Reading a nanobody interface, one substitution at a time

The target is a Large polyvalent protein-associated domain-containing protein from Bacteroides, possibly one domain of it: MKKEQIDWQAYRKELLSSLSNERLWSLGCPSGENFHLENIADLEDEIAAIDRGDFDMILEKHEEFPELFDDCLLSDSDFPTTISNNPGEN
The binder is a nanobody, shown here as the starting design: QVQLQESGGGLVQPGGSLRLSCAASGFTLSKYKSRWYRQAPGEEREFVAFISSDDGNTNYADSVKGRFTISRDNGKNTLYLQMNSLKPEDTAVYFCVAQYFSRKESWGQGTQVTVSS

Predicted starting complex, target first:
């Protein structure tokens, strides 16, 4: 998985949505059963990594699970890898 | 393909012990957060025990603390629940659950534990 193929803002939005749910569920848990705190810490670490531009940390962490990013892939139209206009036309 | 299969359930007398196993296939279990849940007839699923992915930190429901131990054998790709000092209220179907990061959980089919005199 190449970092240029990933819509990092879409991924960040997914992380925020998951974080909101984990925080809500954590409030409803007895303290000895609160595994949601581990999930919160994991999500916060990756959000912070996106905000500092450390995308390689995220890709290395998830190298065995590339399908994690399936809903956050950029299309070919988001990569101008094909020149579709001719210089000098209109 | 992610698959979880529980085993080791059965009928046991109060005060007895059982060890549940959850064999994982299609993925590396040590990279997953793992849990045991249980469900008695007519009840909602109840959290039992948690083990974190990398460092093996654990948490337990208050009702099982000191009696149950969650562990993972990475060489066998298997999650365990050692259940000691079993009580009739521990009677339930026990499920192992694995979650990669914050993604959708994978659930086993369950194994029945019955504690009865």
């Amino acid at each position: 998985m190449k970092k240029e193929q990933i819509d990092w803002q879409a991924y960040r939005k997914e992380l925020l949505s998951s974080l909101s749910n984990e925080r809500l569920w954590s409030l409803g848990c007895p303290s000895g059963e609160n595994f949601h705190l581990e999930n919160i810490a994991d999500l916060e670490d990756e959000i912070a990594a996106i905000d500092r531009g450390d995308f390689d940390m995220i890709l290395e962490k998830h190298e065995e699970f590339p399908e994690l990013f399936d809903d956050c892939l950029l299309s070919d139209s988001d990569f101008p890898t094909t020149i579709s206009n001719n210089p000098g036309e209109n | 393909q992610v698959q979880l299969q529980e085993s080791g359930g059965g009928l046991v007398q109060p005060g007895g012990s059982l060890r549940l196993s959850c064999a994982a296939s299609g993925f590396t279990l040590s990279k997953y957060k793992s849990r045991w849940y249980r469900q008695a007839p007519g009840e909602e699923r109840e959290f039992v025990a948690f083990i974190s992915s990398d460092d093996g930190n654990t948490n337990y429901a208050d009702s099982v603390k000191g009696r149950f131990t969650i562990s993972r054998d990475n060489g066998k790709n298997t999650l365990y629940l050692q259940m000691n000092s079993l009580k009739p209220e521990d009677t339930a179907v026990y499920f192992c659950v694995a979650q990669y990061f914050s993604r959708k959980e994978s659930w086993g089919q369950g194994t029945q534990v019955t504690v009865s005199s």

Both chains are numbered sequentially from their first residue. Every structure and every binding outcome below is a computer prediction, not a laboratory measurement.

The site on the target is largely helical, and it mixes two characters. Acidic residues (Glu14, Glu33, Glu38, Asp42, Glu63, Glu64, Glu67) lie among greasy ones (Leu15, Phe35, Leu43, Phe65, Leu68). In the starting model, the binder's Lys33 pairs with target Asp42, its Arg35 and Phe50 meet target Phe35, and its Phe101, in CDR3, touches a broad patch around Leu15, Leu43 and His62. Each step below alters the best design so far, called the parent.

Step 1. What happens if K33E, in CDR1, and F101Y, in CDR3, are made together? The double mutant is a far poorer predicted binder, so the parent stays. Lys33 had a hydrogen bond to target Asn39 and a salt bridge with Asp42, while Phe101 covered the patch from Leu15 to Leu68. The variant yields no reliable model of its contacts. A glutamate facing Asp42 would probably be repelled, but the pair cannot show how much each substitution costs.

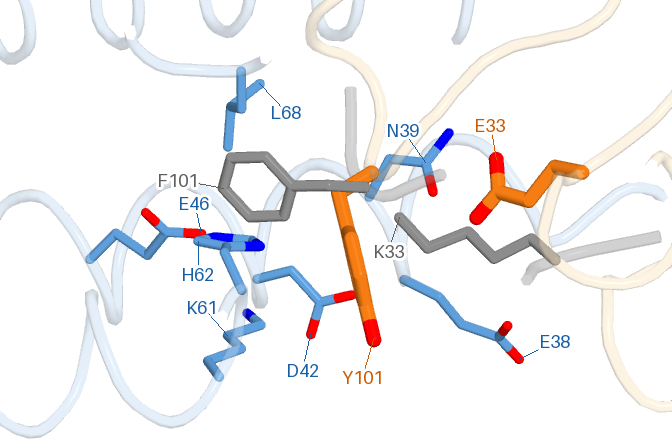
Close-up of K33E and F101Y, with target residues Asn39, Asp42, His62 and Leu68 among those drawn; the old side chains are gray, the new ones orange and the target's residues blue. In every panel, a dashed line is a polar contact in that particular model; the text follows the consensus of the predictions, so the two can differ.

Step 2. Can Tyr100 in CDR3 be cut down to a small polar residue, Y100S? Predicted binding is reduced, and the parent is kept. Tyr100 reached target His62 and Phe65 and hydrogen-bonded to His62 and to the backbone of Lys61. Ser100 holds no steady contact, and neighboring Phe101 loses Leu15, Leu43 and Glu46. New contacts from Val2, Phe27 and Thr28 to Phe65 and Glu64 do not make up for this, probably because serine is too small to replace the ring.

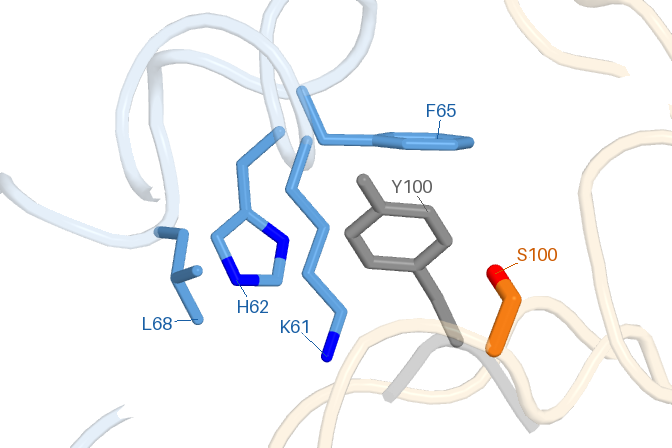
Close-up of Y100S, with target residues Lys61, His62, Phe65 and Leu68.

Step 3. Suppose Arg35 in CDR1 becomes methionine and Tyr100 becomes alanine: R35M with Y100A. This is expected to be a far weaker binder, and the parent remains. Arg35 lay against target Phe35, and Tyr100 made the contacts just described. No trustworthy pose emerges for the variant. Both changes remove polar groups, and alanine also removes bulk, which may explain the loss; the two effects cannot be separated here.

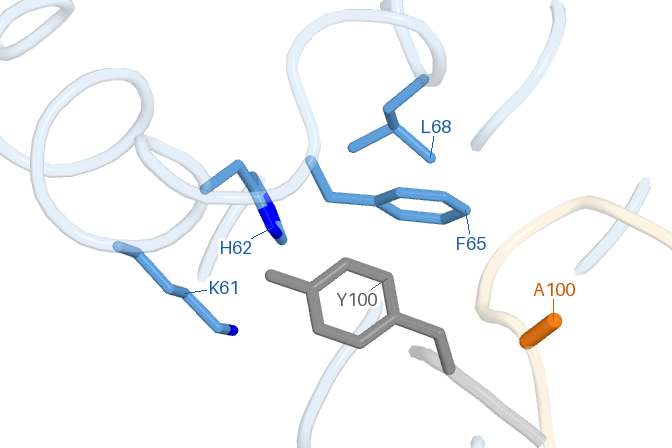
Close-up of Y100A laid onto the earlier design's pose, with target residues Lys61, His62, Phe65 and Leu68.

Step 4. Asn59, in CDR2, has only marginal contact with target Gly32. What would a long, charged side chain do there, as in N59R? It is a better predicted binder, and becomes the new parent. Arg59 forms a salt bridge with target Glu38, hydrogen-bonds to the backbone of Ser31 and Asn34, and lies along Glu33 and Phe35. Arg103 gives up its hydrogen bond to the backbone of Leu68. The likely reason for the gain is a positive charge placed in an acidic neighborhood.

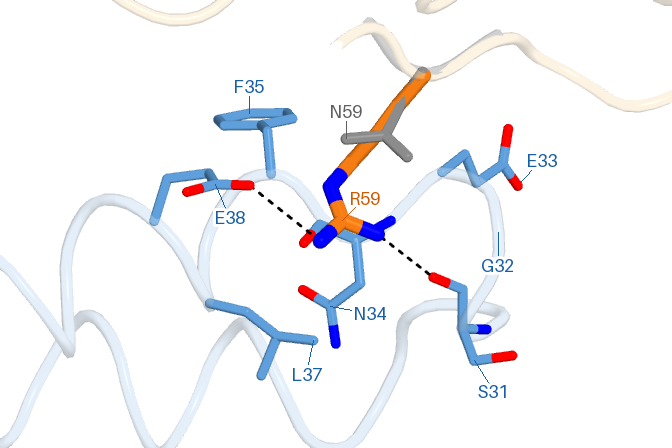
Close-up of N59R, with target residues Ser31, Glu33, Asn34, Phe35 and Glu38 among those drawn.

Step 5. Would lysine serve as well as the new arginine, if Phe101 also becomes leucine: R59K with F101L? The combination is a far poorer predicted binder and is dropped. Arg59 had its salt bridge and backbone hydrogen bonds; Phe101 touched Leu15, Asp42, Leu43, Glu46, Lys61 and His62. The variant's contacts cannot be modeled with confidence. Lysine keeps the charge but has fewer hydrogen-bonding groups, and leucine lacks the aromatic ring, so either change could contribute.

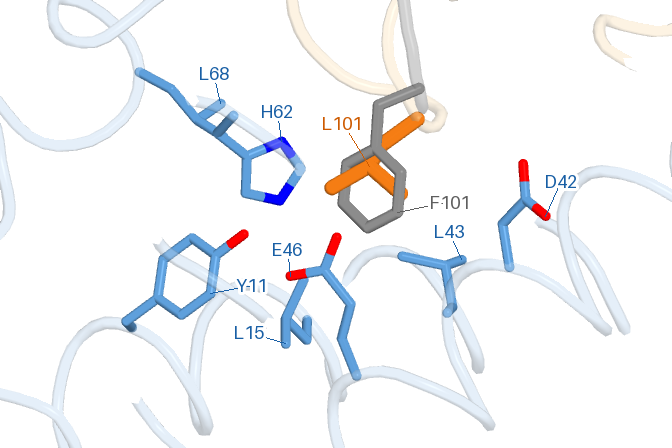
Close-up of F101L, with target residues Leu15, Asp42, Leu43 and His62 among those drawn.

Step 6. Is a smaller, more polar ring acceptable at position 101, with F101H alone? Predicted binding is greatly reduced, and the parent stands. His101 gains hydrogen bonds to target Tyr11 and Glu46 and still touches Leu15 and His62, but it loses Asp42, Leu43 and Lys61, and Ser102 loses Leu43. The new hydrogen bonds evidently do not compensate in the prediction, perhaps because histidine is less greasy than phenylalanine.

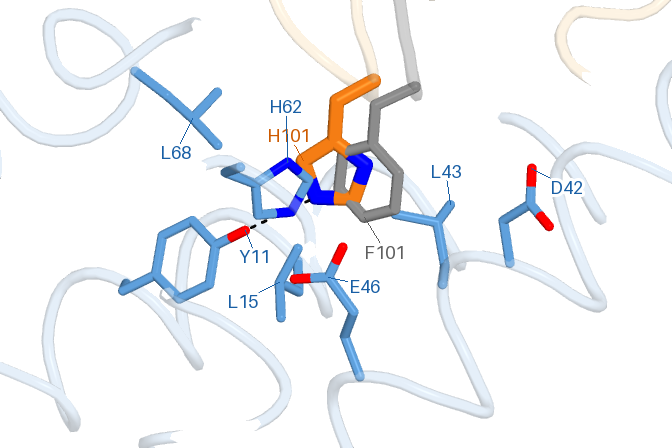
Close-up of F101H, with target residues Tyr11, Leu15, Leu43, Glu46 and His62 among those drawn.

Step 7. What if position 101 stays greasy but loses its ring, with F101L by itself? This too is expected to be a much weaker binder, and it is not carried forward. Leu101 keeps only Asp42 and His62 from the six target residues Phe101 touched. The smaller side chain probably covers too little of the patch. This loss alone could account for much of step 5, leaving the effect of lysine at 59 unresolved.

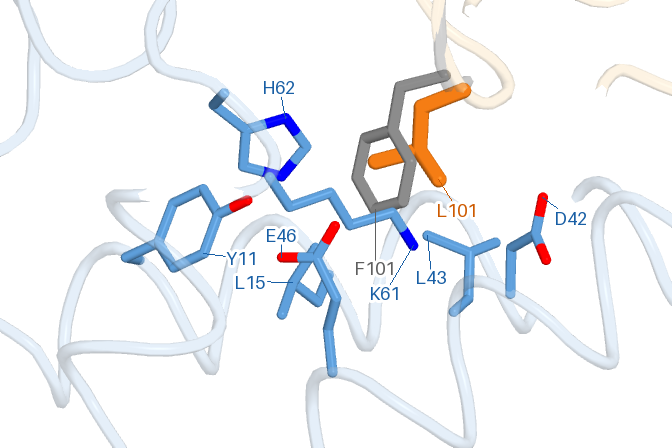
Close-up of F101L, with target residues Leu15, Asp42, Leu43, Lys61 and His62 among those drawn.

Step 8. Now histidine returns at 101, accompanied by a change in CDR1: Y32R with F101H. Does the company matter? The pair is a better predicted binder and becomes the parent. Tyr32 had only slight contact with target Phe65; Arg32 lies against it and hydrogen-bonds to the backbone of Lys61. His101 hydrogen-bonds to Tyr11 and touches Leu68, while Val2, Phe27 and Thr28 move into contact with Phe65 and Glu64. Tyr100 loses His62. Since histidine alone fared badly, the arginine probably helps, though it was never tested alone.

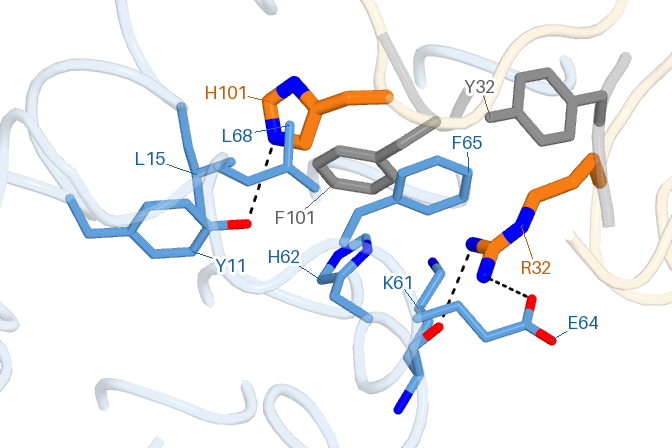
Close-up of Y32R and F101H, with target residues Tyr11, Lys61, Glu64, Phe65 and Leu68 among those drawn.

Step 9. Does Ser102 in CDR3 tolerate a larger polar side chain, S102N? Predicted binding is essentially unchanged, so the parent is retained. Ser102 hydrogen-bonded to target Ser18 and touched Leu43. Asn102 keeps Leu43 but not the hydrogen bond, and Arg103 lets go of Ser18. Those polar contacts with Ser18 probably contribute little.

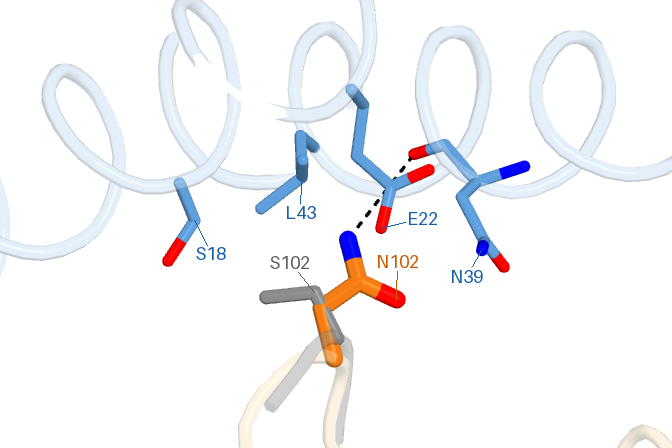
Close-up of S102N, with target residues Ser18, Glu22, Asn39 and Leu43.

Step 10. What if two positive charges vanish at once, with K33Y in CDR1 and R59E in CDR2? The result is a far poorer predicted binder, and the parent holds. Lys33 was paired with Asp42 and Arg59 with Glu38; the model of the variant is too uncertain to read. Removing one positive charge and reversing another beside target acids is a likely cause, though the shares remain unknown.

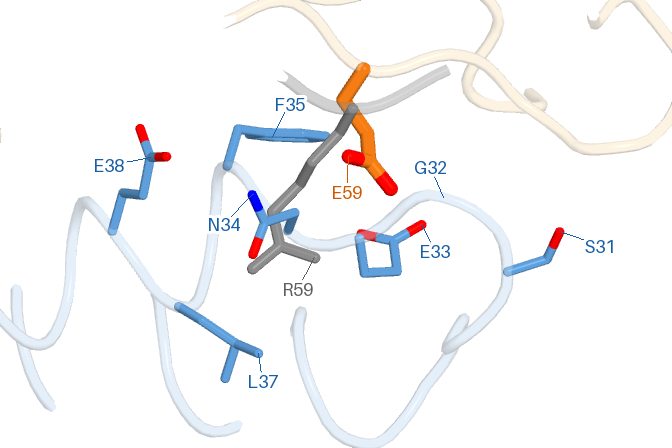
Close-up of R59E, with target residues Ser31, Glu33, Asn34, Phe35 and Glu38 among those drawn.

Step 11. Does Arg59 still matter now that other residues have changed? R59N puts back the starting residue. Predicted binding falls sharply, and the substitution is rejected. Asn59 touches only target Asn34, so the salt bridge with Glu38 and the hydrogen bonds to the backbone of Ser31 and Asn34 are gone. Contacts from Arg32, Lys33 and Asp62 weaken too. Asparagine is probably too short, and it carries no charge.

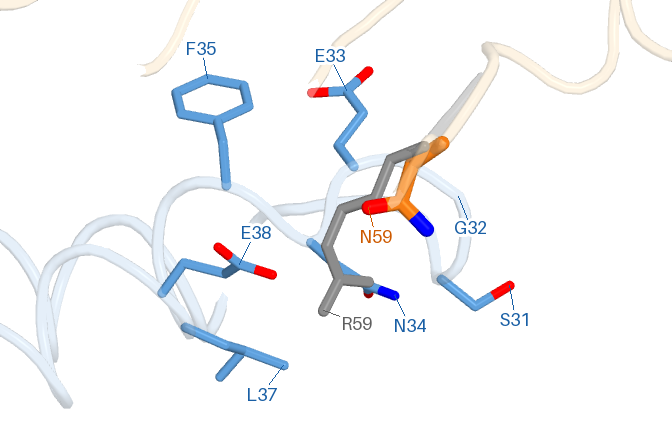
Close-up of R59N, with target residues Ser31, Glu33, Asn34, Phe35 and Glu38 among those drawn.

Step 12. Can two neighbors in CDR3 change together, S102T with R103Y? The outcome is about level with the parent, which stays in place. Thr102 touches Asn39 and Leu43 instead of bonding to Ser18; Tyr103 keeps Ser18 and adds a hydrogen bond to Glu14. Arg32 loses its hydrogen bond to the backbone of Lys61. Gains and losses may roughly cancel, but the pair does not reveal either effect separately.

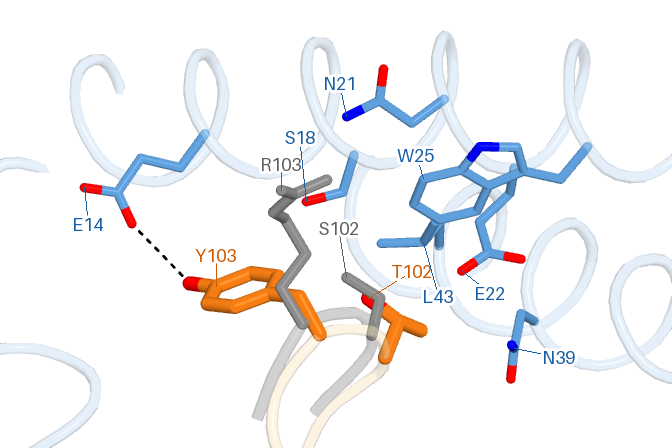
Close-up of S102T and R103Y, with target residues Glu14, Ser18, Asn39 and Leu43 among those drawn.

Step 13. How much rests on Arg35, whose one listed contact is with target Phe35? R35A tests it alone. The variant is expected to be a far weaker binder, and the parent is kept. No dependable pose is available to show what replaces the contact. Alanine is much smaller and uncharged, so losing the arginine's reach over the ring is a plausible cause, but a single contact hardly explains so large a drop.

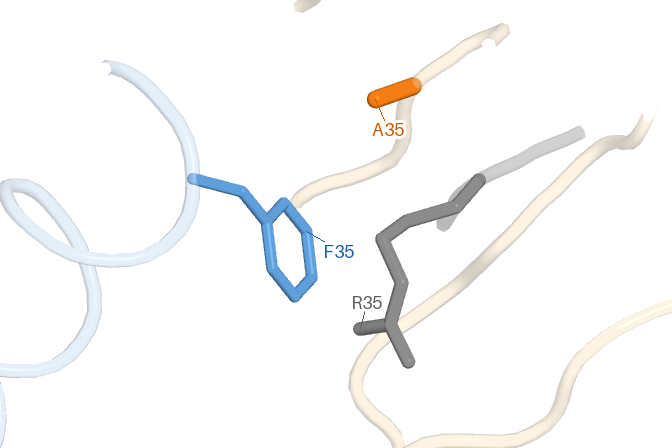
Close-up of R35A, with target residue Phe35.

Step 14. Could a polar residue stand in for Phe50 in CDR2, as F50N? It is a far poorer predicted binder, and the parent survives. Phe50 touched target Phe35 and Glu38; Asn50 retains only Phe35. Lys33 shifts onto Glu38 but loses its hydrogen bond to Asn39. Swapping an aromatic side chain for a smaller polar one probably weakens the contact with Phe35.

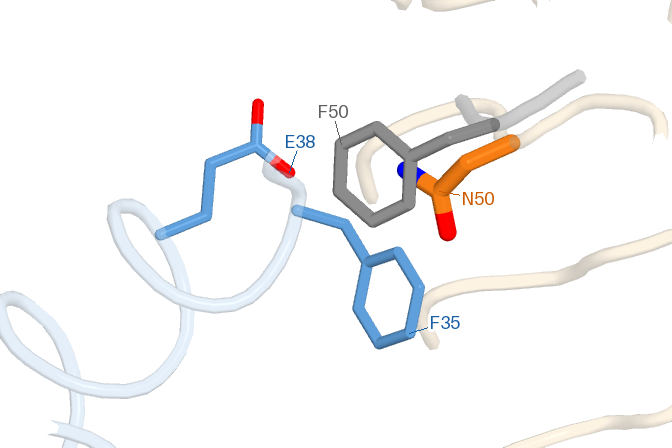
Close-up of F50N, with target residues Phe35 and Glu38.

Step 15. Does a bigger aromatic residue at position 27 in CDR1 help, with F27W? Predicted binding is unchanged within the doubt of the prediction, and the parent continues. Both side chains touch Phe65, while hydrogen bonds from Arg32 and Ser102 disappear. One large aromatic residue seems able to do the other's job here.

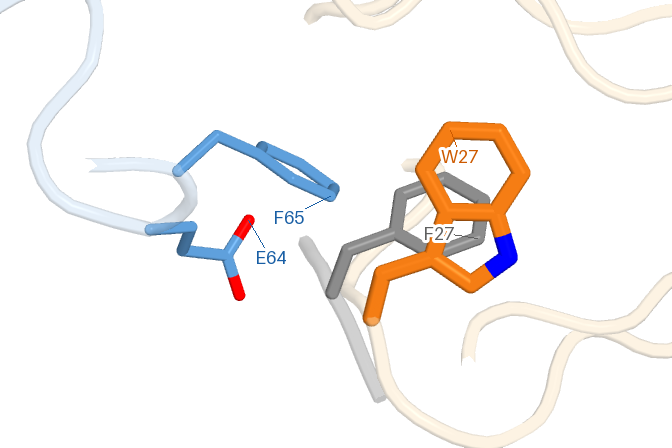
Close-up of F27W, with target residues Glu64 and Phe65.

Step 16. With Glu14 nearby, does adding a positive charge through S102K pay off? The prediction barely moves, and the parent is not replaced. Lys102 does form a salt bridge with Glu14 and touches Leu15, Ser18 and Leu43, but Ser102's hydrogen bond to Ser18 and Arg32's to the backbone of Lys61 are lost. The contacts do not fully explain why a new charge pair brings no gain.

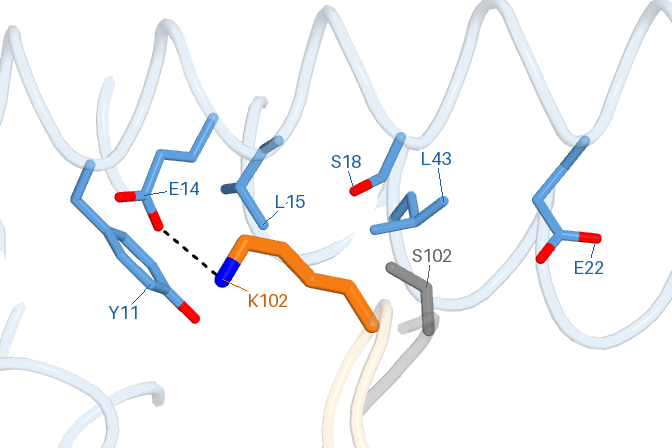
Close-up of S102K, with target residues Glu14, Leu15, Ser18 and Leu43 among those drawn.

Step 17. Thr28 in CDR1 is small and polar. Is there use for a large ring, T28Y? It is a poorer predicted binder, and the parent remains. Thr28 hydrogen-bonded to target Glu64 through both its backbone and its side chain; Tyr28 keeps the backbone bond and lies against Glu64, but the side-chain bond is gone. Hydrogen bonds from Arg32 and Ser102 go as well. The added bulk probably disturbs a snug arrangement.

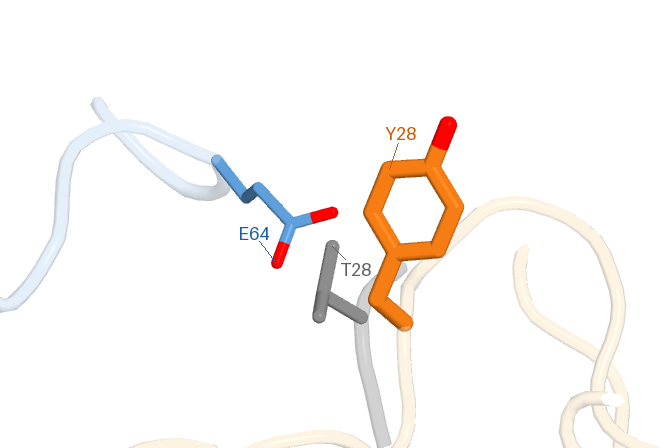
Close-up of T28Y, with target residue Glu64.

Step 18. Finally in CDR3, what if Tyr100 becomes a greasy residue without a ring, Y100L? This is a better predicted binder and replaces the parent. Tyr100 touched Phe65 and Leu68; Leu100 keeps Phe65. Arg103 regains a hydrogen bond to the backbone of Leu68, and Lys104 forms a salt bridge with Glu67. Hydrogen bonds from Arg32, Gln99 and His101 are lost. Leucine's greasy character probably suits Phe65, though the contacts only partly explain the gain.

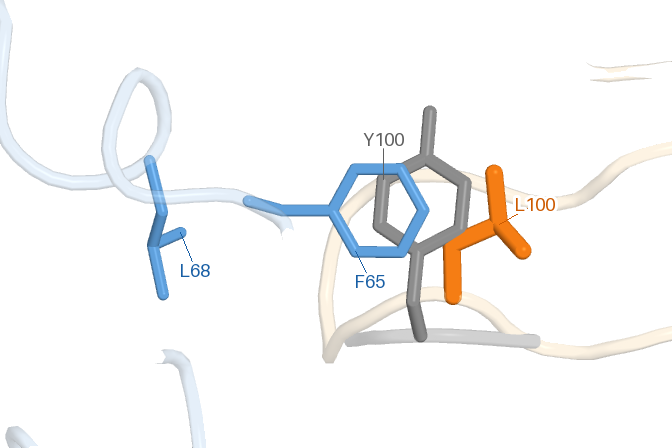
Close-up of Y100L, with target residues Phe65 and Leu68.

The best design overall carries N59R, Y32R, F101H and Y100L, and is expected to be a much stronger binder than the starting design: QVQLQESGGGLVQPGGSLRLSCAASGFTLSKRKSRWYRQAPGEEREFVAFISSDDGNTRYADSVKGRFTISRDNGKNTLYLQMNSLKPEDTAVYFCVAQLHSRKESWGQGTQVTVSS

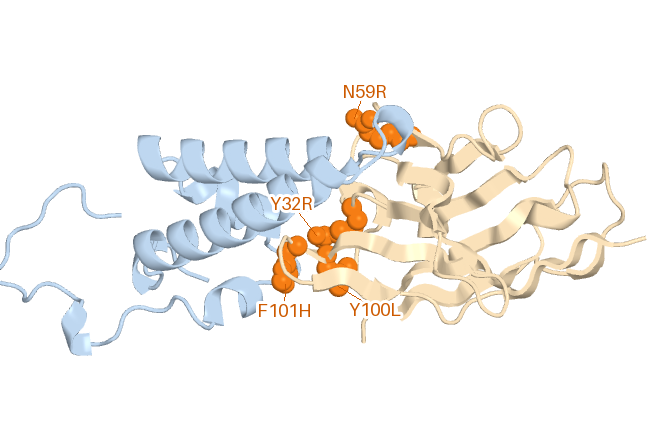
The whole final complex, with the target pale blue, the binder pale orange and the side chains that differ from the start shown as orange spheres.

What does this target want from a binder? The predictions favor positive charge set against its acids, with greasy side chains on its exposed rings. Position 59 is the clearest case: arginine, reaching Glu38 and the backbone of Ser31 and Asn34, beats asparagine in both directions. Lysine and glutamate there failed only in company, so their own effects stay open. Position 33 appears to want its lysine, beside Asn39 and Asp42, though it too was changed only in pairs.

Around target Phe35, the predictions favor keeping Arg35 and Phe50; alanine at the first and asparagine at the second each cost a great deal. Near Phe65, position 100 does better with leucine than tyrosine, and serine is poor. Position 28 is best left as threonine, while position 27 accepts phenylalanine or tryptophan.

Position 101 depends on its surroundings. With Tyr32 present, phenylalanine was preferred to leucine or histidine; histidine succeeded only alongside Arg32. Position 102 is forgiving: asparagine and lysine changed little, as did threonine paired with a change at 103.

The wider lesson is to avoid counting contacts as if they were equal. Arg32's hydrogen bond to the backbone of Lys61 vanished in variants that were better, level and worse, and a new salt bridge at 102 gained nothing. The predictions favor protecting the charged and aromatic anchors first, then testing changes at the edges one at a time.